# Minibinder variants against a bacterial peptidoglycan-binding protein

The target is a bacterial peptidoglycan-binding protein, possibly a single domain of it.

Target sequence: MDWRVAKALLTLKDQVNARAPRRSKASDGTIGDAAHASRSSDHNPWISDGRQGVVTAMDITHDPNGGCDANALAEAIRASKDKRVKYIIWNRRIASSAPKDGQPAWAWRPYSGRNPHNHHVHISVGTEKADYDSTAPWAI

The site spans the target's N-terminus, a loop containing P45 and W46, strands bearing K86, Y87 and H122, and loop residues from R109 to H117. The binder has 63 residues and three helices.

Starting binder: SVIARMSQAELDELERQFRELMEQWRRDGGTPQYFRDIRRFREENDLDYEDFERLEENYFESQ

Predicted starting complex, target first:
């Protein structure tokens, strides 16, 4: 099995963990997350970097009591307009870094997928290596 | 989105194909063959990131 999580997402996760070291990770998810494989979002790698698959999406648990309010996190990332972001899904809404469905970039739009994303926020980064592997700090 | 324009029969077939790819991945892992197959699947069906996310949700919600 030859896959990894995009460095941009690992950077985001590290920043969140540093701010909220005791937060719940019950609804965290990436591809191959054994603790959540049966019920969490499993973001299968669909791009590669050489011989490794790269997972370009990550879920971060909503745990406001533990210091990680996913609503605030989603809004901070959206407001930053970070060029690495492809889309954010939170609480029945989706925001994309590009215009979509007649809405401008970064506008919240209704999200009608089966998972409402009210127990975690979903962050997807772009498929260019300069974006998905950028370790620049997130403005969160 | 391509999925929004599909008939139910087209969606059922797309989801069937996606399930086969997910079972391939769960069985064998991220092999070079899997990455070729998933890329071809996306390209042949003109799937964008929202389409792919919906397919993943449907698969994992059905488990």
């Amino acid at each position: 099995m030859d896959w990894r999580v995009a460095k941009a997402l690992l950077t985001l996760k590290d920043q969140v963990n540093a701010r909220a070291p005791r937060r719940s990770k019950a609804s965290d998810g990436t591809i191959g997350d054994a603790a959540h494989a049966s019920r969490s979002s499993d973001h299968n790698p669909w791009i590669s970097d050489g011989r490794q698959g790269v997972v370009t999406a990550m879920d971060i648990t909503h745990d406001p009591n533990g210091g990680c309010d996913a609503n605030a996190l989603a809004e901070a990332i959206r407001a930053s307009k970070d060029k690495r972001v492809k889309y954010i899904i939170w609480n029945r809404r989706i925001a994309s870094s590009a215009p979509k469905d007649g809405q401008p970039a970064w506008a919240w739009r209704p999200y009608s997928g089966r998972n409402p994303h009210n127990h975690h926020v979903h962050i997807s980064v772009g498929t260019e290596k300069a974006d998905y592997d950028s370790t620049a700090p997130w403005a969160i | 989105s391509v999925i929004a324009r599909m008939s139910q029969a087209e969606l059922d077939e797309l989801e069937r194909q996606f399930r086969e790819l997910m079972e391939q991945w769960r069985r064998d892992g991220g092999t070079p063959q899997y990455f070729r197959d998933i890329r071809r699947f996306r390209e042949e069906n003109d799937l964008d990131y929202e389409d792919f996310e919906r397919l993943e949700e449907n698969y994992f919600e059905s488990q």

All structures here are modelled, and their effects on binding are predicted rather than measured. Each variant is compared with its parent, the best design up to that point. Residues belong to the binder unless marked as the target's.

## 1. R54P+F60R+E61R

All three mutations lie in helix 3. The starting design cannot be placed reliably on the target, so the old contacts are unknown. The combination is predicted to boost binding greatly and becomes the parent.

P54 grazes target Y111 and G113, while R60 hydrogen-bonds to the backbone of target D42. R61 rests against target R114 despite their shared positive charge. This variant alone cannot apportion the credit.

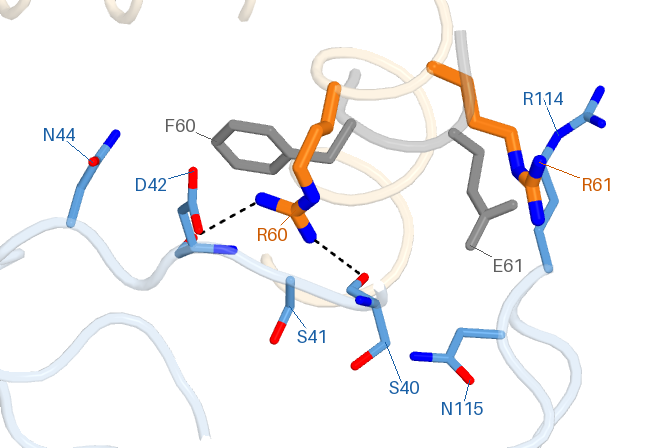
F60R and E61R near target D42, R114 and N115, with old side chains in gray, new ones in orange and target residues in blue. The close-ups each come from a single predicted structure, whose polar contacts are dashed; a bond that most other predictions lack is treated as absent in the text.

## 2. R61E

R61, which lies against target R114, reverts to glutamate. The predicted effect is strongly negative. E61 hydrogen-bonds to target N115, but D48 loses its salt bridge to target K86. Charge alone would favor glutamate here, so the cost may come from a shift in how the binder sits.

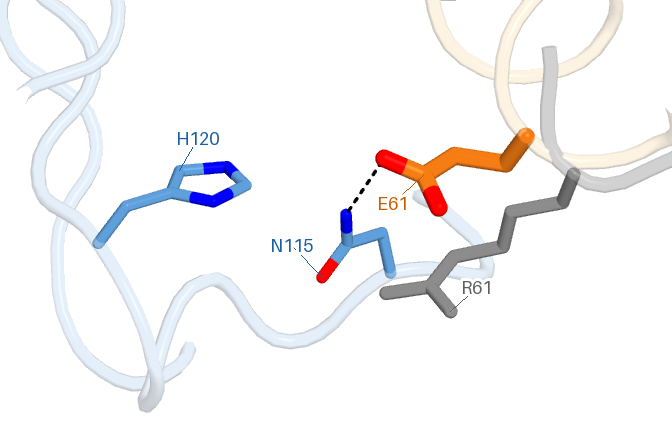
R61E near target N115 and H120, with the parent laid onto the variant's pose.

## 3. E53F

In helix 3, E53 hydrogen-bonds to target Y87 and H122 and contacts target I89 and Y111. Phenylalanine is predicted to diminish binding sharply, leaving no dependable binding mode. Although the surroundings are aromatic, they probably call for a hydrogen-bond acceptor, which the bulkier ring lacks.

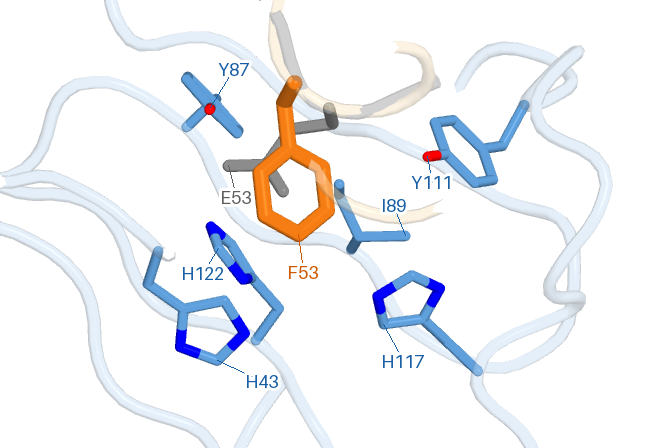
E53F among target Y87, I89, Y111 and H122.

## 4. P54R

Arginine returns in place of P54, which lightly brushes target Y111 and G113. Predicted binding falls steeply, and the binder's placement becomes uncertain. Proline's sparse contacts do not explain this, though a compact residue may fit more easily against the target loop.

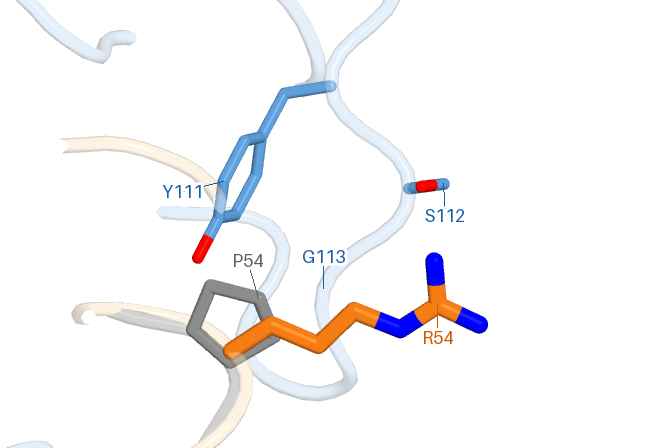
P54R laid onto the parent's pose beside target Y111, S112 and G113.

## 5. Y49F+E56Q+E57D

Along helix 3, Y49 contacts target W46, K86 and T127, and E56 hydrogen-bonds to the backbone of target N44. E57 hydrogen-bonds to target Y111 and the backbone of target R114 and N115.

The predicted effect is large and negative, with no reliable complex to inspect. The shorter aspartate may miss E57's partners, but the lost hydroxyl at 49 or charge at 56 could also contribute.

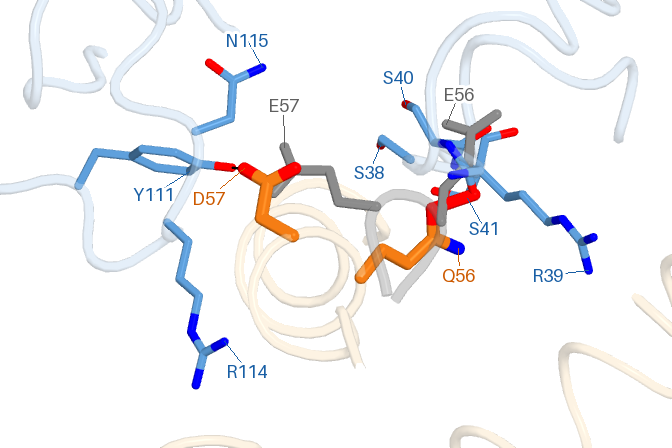
E57D and E56Q with target S38 to S41, Y111, R114 and N115.

## 6. I38M+E56Y+R60F

I38 in helix 2 and E56 both touch target W46. E56 and R60 hydrogen-bond to the target backbone at N44 and D42, respectively. Together, the mutations are predicted to diminish binding substantially.

M38 still meets target W46 and Y56 bonds to the backbone of target H43, but F60 finds no lasting partner. F18 and M22 lose target W46, and W25 loses its hydrogen bond to target N44, suggesting that helix 1 sits less well.

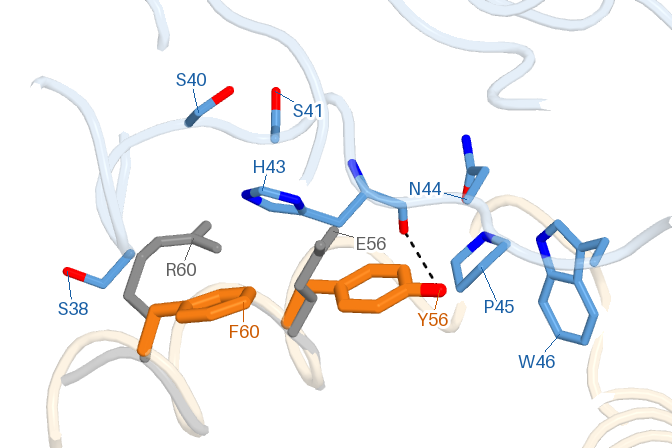
E56Y and R60F beside target H43, N44, P45 and W46.

## 7. N58H

N58 in helix 3 makes only glancing contact with target R114. Histidine has a strongly negative predicted effect, and no trustworthy pose emerges. The ring may be hard to accommodate, but so faint a contact does not explain the loss.

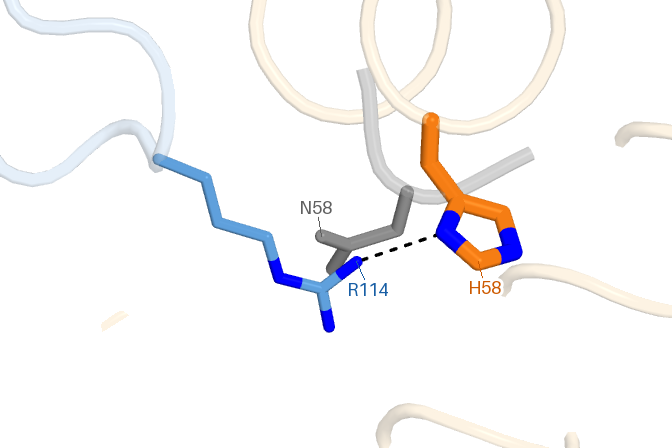
N58H next to target R114.

## 8. W25M+G30P

W25 in helix 1 lies against target W3 and P45 and hydrogen-bonds to target N44. G30, in the following loop, just reaches target M1. The pair is predicted to boost binding and is carried forward.

M25 retains contact with target W3 and P45, while P30 settles against target M1 and W3. Y34 gains packing with target P45, E56 a hydrogen bond to target N44, and R60 one to the backbone of target R39. Proline may stiffen the loop and methionine may allow a closer fit, but their contributions are not separated.

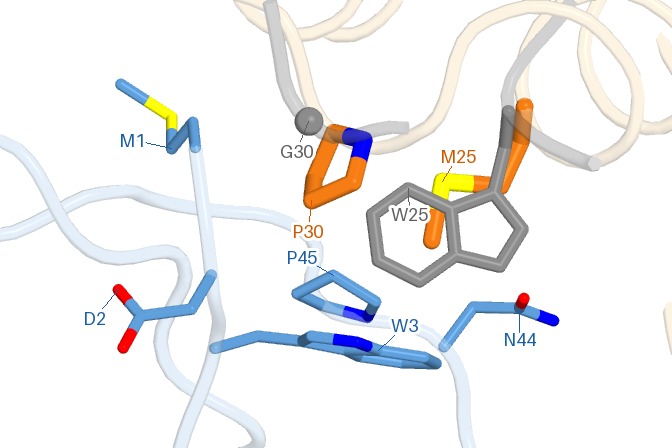
W25M and G30P with target M1, W3, N44 and P45.

## 9. I38K+E50K+P54I

I38 touches target W46, and P54 rests on target Y111 and G113. E50 in helix 3 forms a salt bridge with target R109 and a hydrogen bond with target S96. Predicted binding is greatly diminished.

The binder adopts a different pose, with K38 paired with target D14, K50 skimming target D33, and I54 disengaged. Lysines probably suit neither the hydrophobic nor the basic patch of the original site.

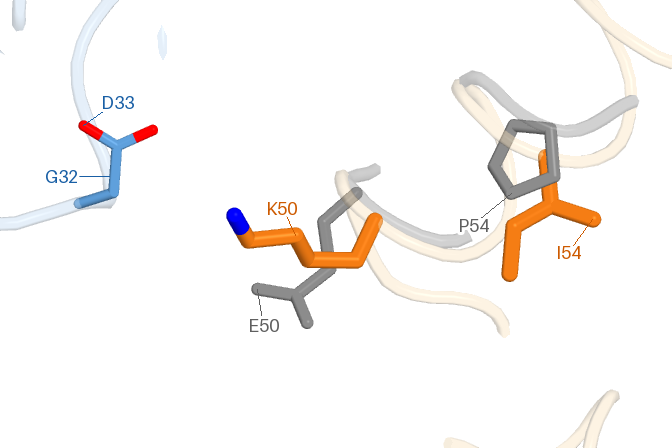
E50K and P54I with target G32 and D33, the parent laid onto the variant's pose.

## 10. F18D+D48S+E56N

F18 in helix 1 contacts target W46, loop residue D48 forms salt bridges with target K86 and K100, and E56 hydrogen-bonds to target N44. The predicted effect is heavily negative, and the binding mode is unresolved. Plausible causes include a charge placed beside tryptophan and the removal of the salt bridges.

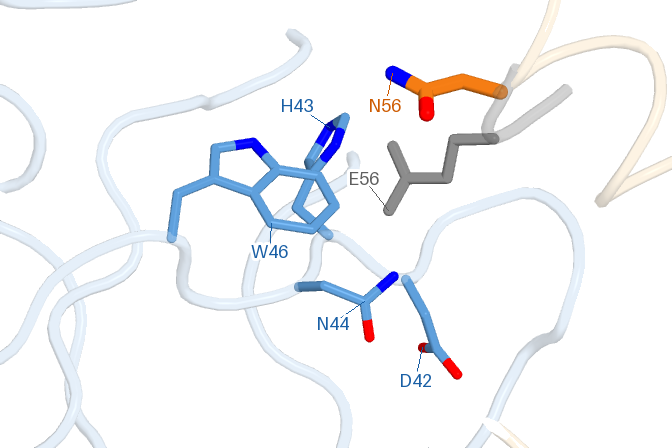
E56N laid onto the parent's pose near target D42, N44 and W46.

## 11. E50D+E53F

E50 engages target S96 and R109, while E53 bonds to target Y87 and H122. Changing both is predicted to diminish binding severely, and no credible complex results. E53F is already damaging in an earlier parent, so this says little about aspartate at 50.

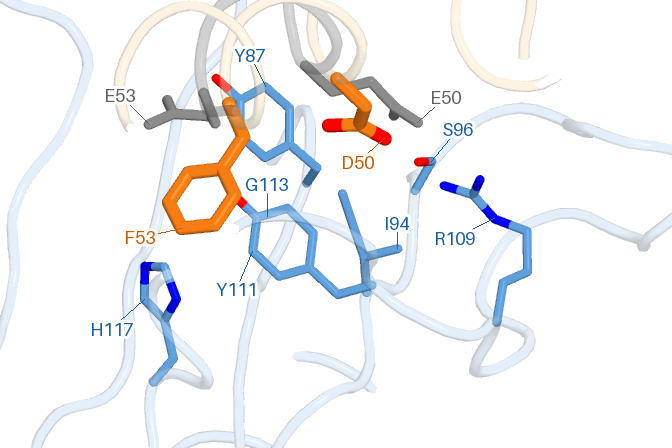
E53F and E50D laid onto the parent's pose near target Y87, S96, R109 and Y111.

## 12. Y34I+F35M+D48T

In helix 2, Y34 hydrogen-bonds to the backbone of target P45, and F35 nestles among target M1, P45 to S48, and G53. D48 pairs with target K86 and K100. Predicted binding drops sharply, and the new contacts cannot be assigned. Lost aromatic packing, hydrogen bonding and charge pairing could each play a part.

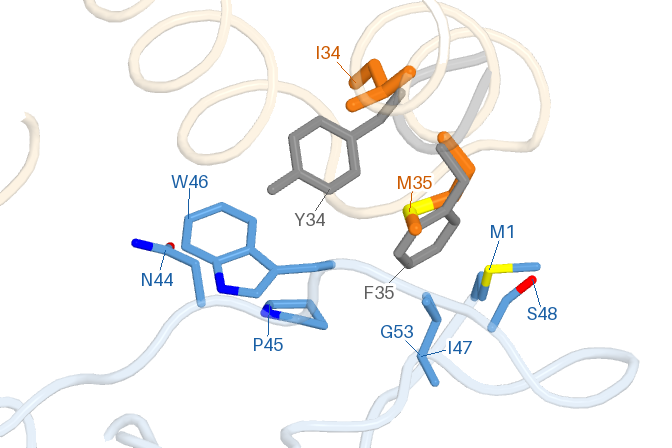
F35M and Y34I laid onto the parent's pose near target M1, P45, W46 and I47.

## 13. E50Q

Besides bonding to target S96 and R109, E50 lies against target Y87, I94 and K100. Its amide counterpart has a large negative predicted effect, leaving the pose uncertain. Since glutamine preserves size and can still hydrogen-bond, the negative charge is probably what this basic patch needs.

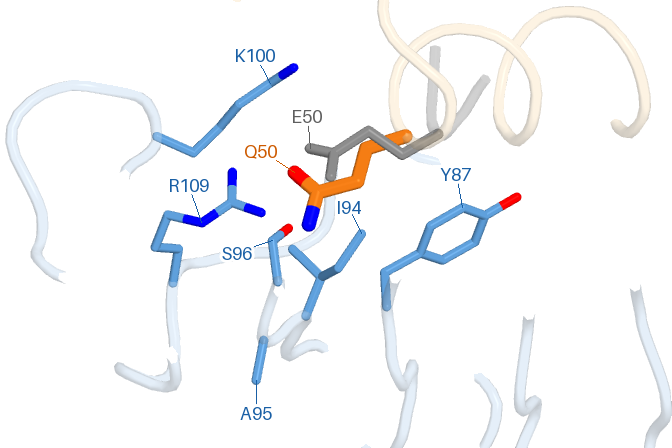
E50Q laid onto the parent's pose near target S96, K100 and R109.

## 14. I38F+E50A+P54M

I38 meets target W46, E50 pairs with target R109, and P54 touches target Y111 and G113. These mutations are predicted to diminish binding greatly, and the binder finds no clear placement. Losing the charge at 50 may be enough, as E50Q suggests, though added bulk at 38 and 54 could also hurt.

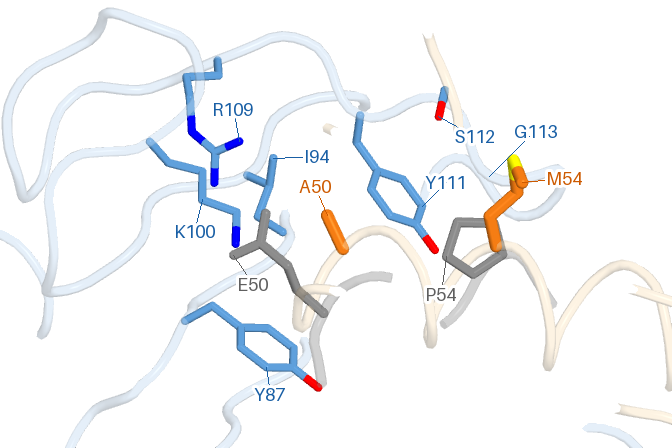
E50A and P54M laid onto the parent's pose near target R109, Y111 and G113.

## 15. Y34R

Y34 leans on target P45 and hydrogen-bonds to its backbone. With arginine, the predicted effect is strongly negative. R34 makes no persistent contact, M25 loses target P45, and D48 loses its salt bridge to target K86. The tyrosine seems to help seat the wider interface.

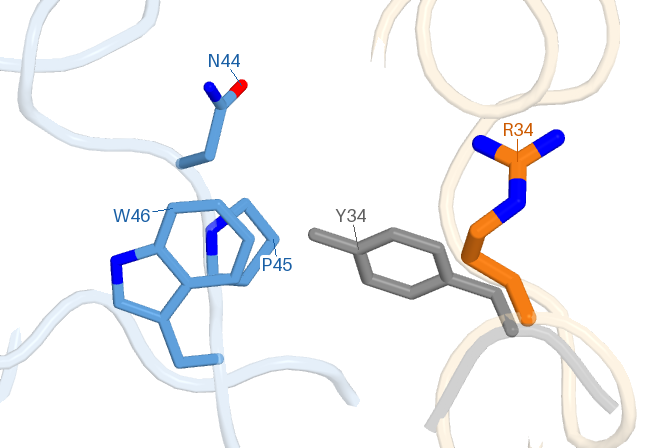
Y34R beside target N44, P45 and W46.

## 16. F52L

F52 in helix 3 sits against target W46. Leucine is predicted to boost binding, and this variant becomes the parent. L52 keeps that contact, P30 now reaches target D2, and Y49 reaches target I47, although R60 loses its bond to the backbone of target R39. A smaller hydrophobic side chain may let the surrounding surfaces close up.

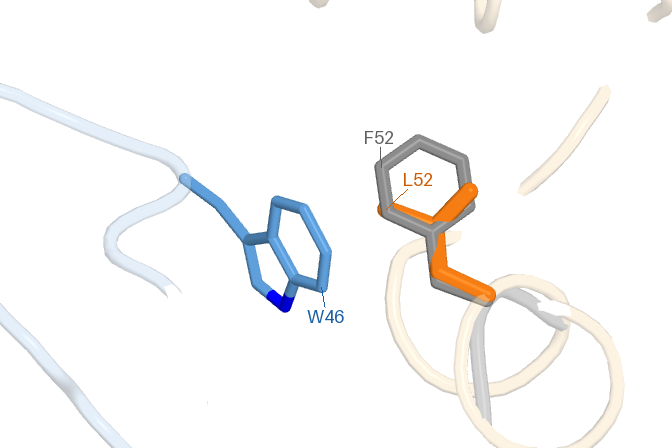
F52L next to target W46.

## 17. E56W

E56 touches target W46 and hydrogen-bonds to both the backbone and side chain of target N44. The predicted effect of tryptophan is roughly neutral, so the parent is retained.

W56 bonds to the backbone of target D42 and lies against target D42, N44 and W46. P30 gains a backbone hydrogen bond with target M1, and E57 bonds to target H117. These gains may offset the lost glutamate bonds.

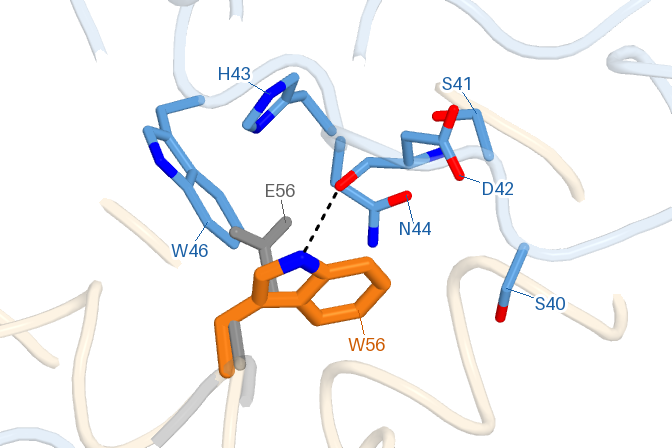
E56W beside target D42, N44 and W46.

## What this target wants from a binder

The best design is variant 16, carrying W25M+G30P+F52L+R54P+F60R+E61R. It has a confidently modelled interface and is predicted to bind far better than the start.

Final binder: SVIARMSQAELDELERQFRELMEQMRRDGPTPQYFRDIRRFREENDLDYEDLEPLEENYRRSQ

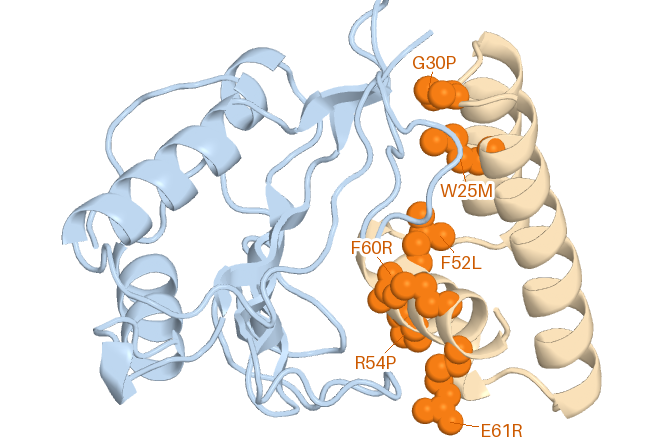
The final complex, with the target pale blue, the binder pale orange and side chains that differ from the start as orange spheres.

The predictions favor a hydrophobic cradle for target W46, formed by F18, M22, F35, I38, Y49 and L52, with leucine preferred to phenylalanine at 52. Beside it, they favor Y34 bonding to the backbone of target P45, and the M25 and P30 pair against the target's N-terminus.

On the polar side, they favor a negative charge at 50, facing target R109, and glutamate at 53, bonding to target Y87 and H122. D48 and E57 add salt bridges and hydrogen bonds, respectively, although neither is varied alone. P54, N58 and R61 are preferred to the alternatives tried, for reasons their contacts leave unclear, while position 56 accepts either glutamate or tryptophan.

The predictions argue against neutralizing E50, putting phenylalanine at 53 or arginine at 34 or 54, and choosing glutamate at 61 merely because target R114 is nearby.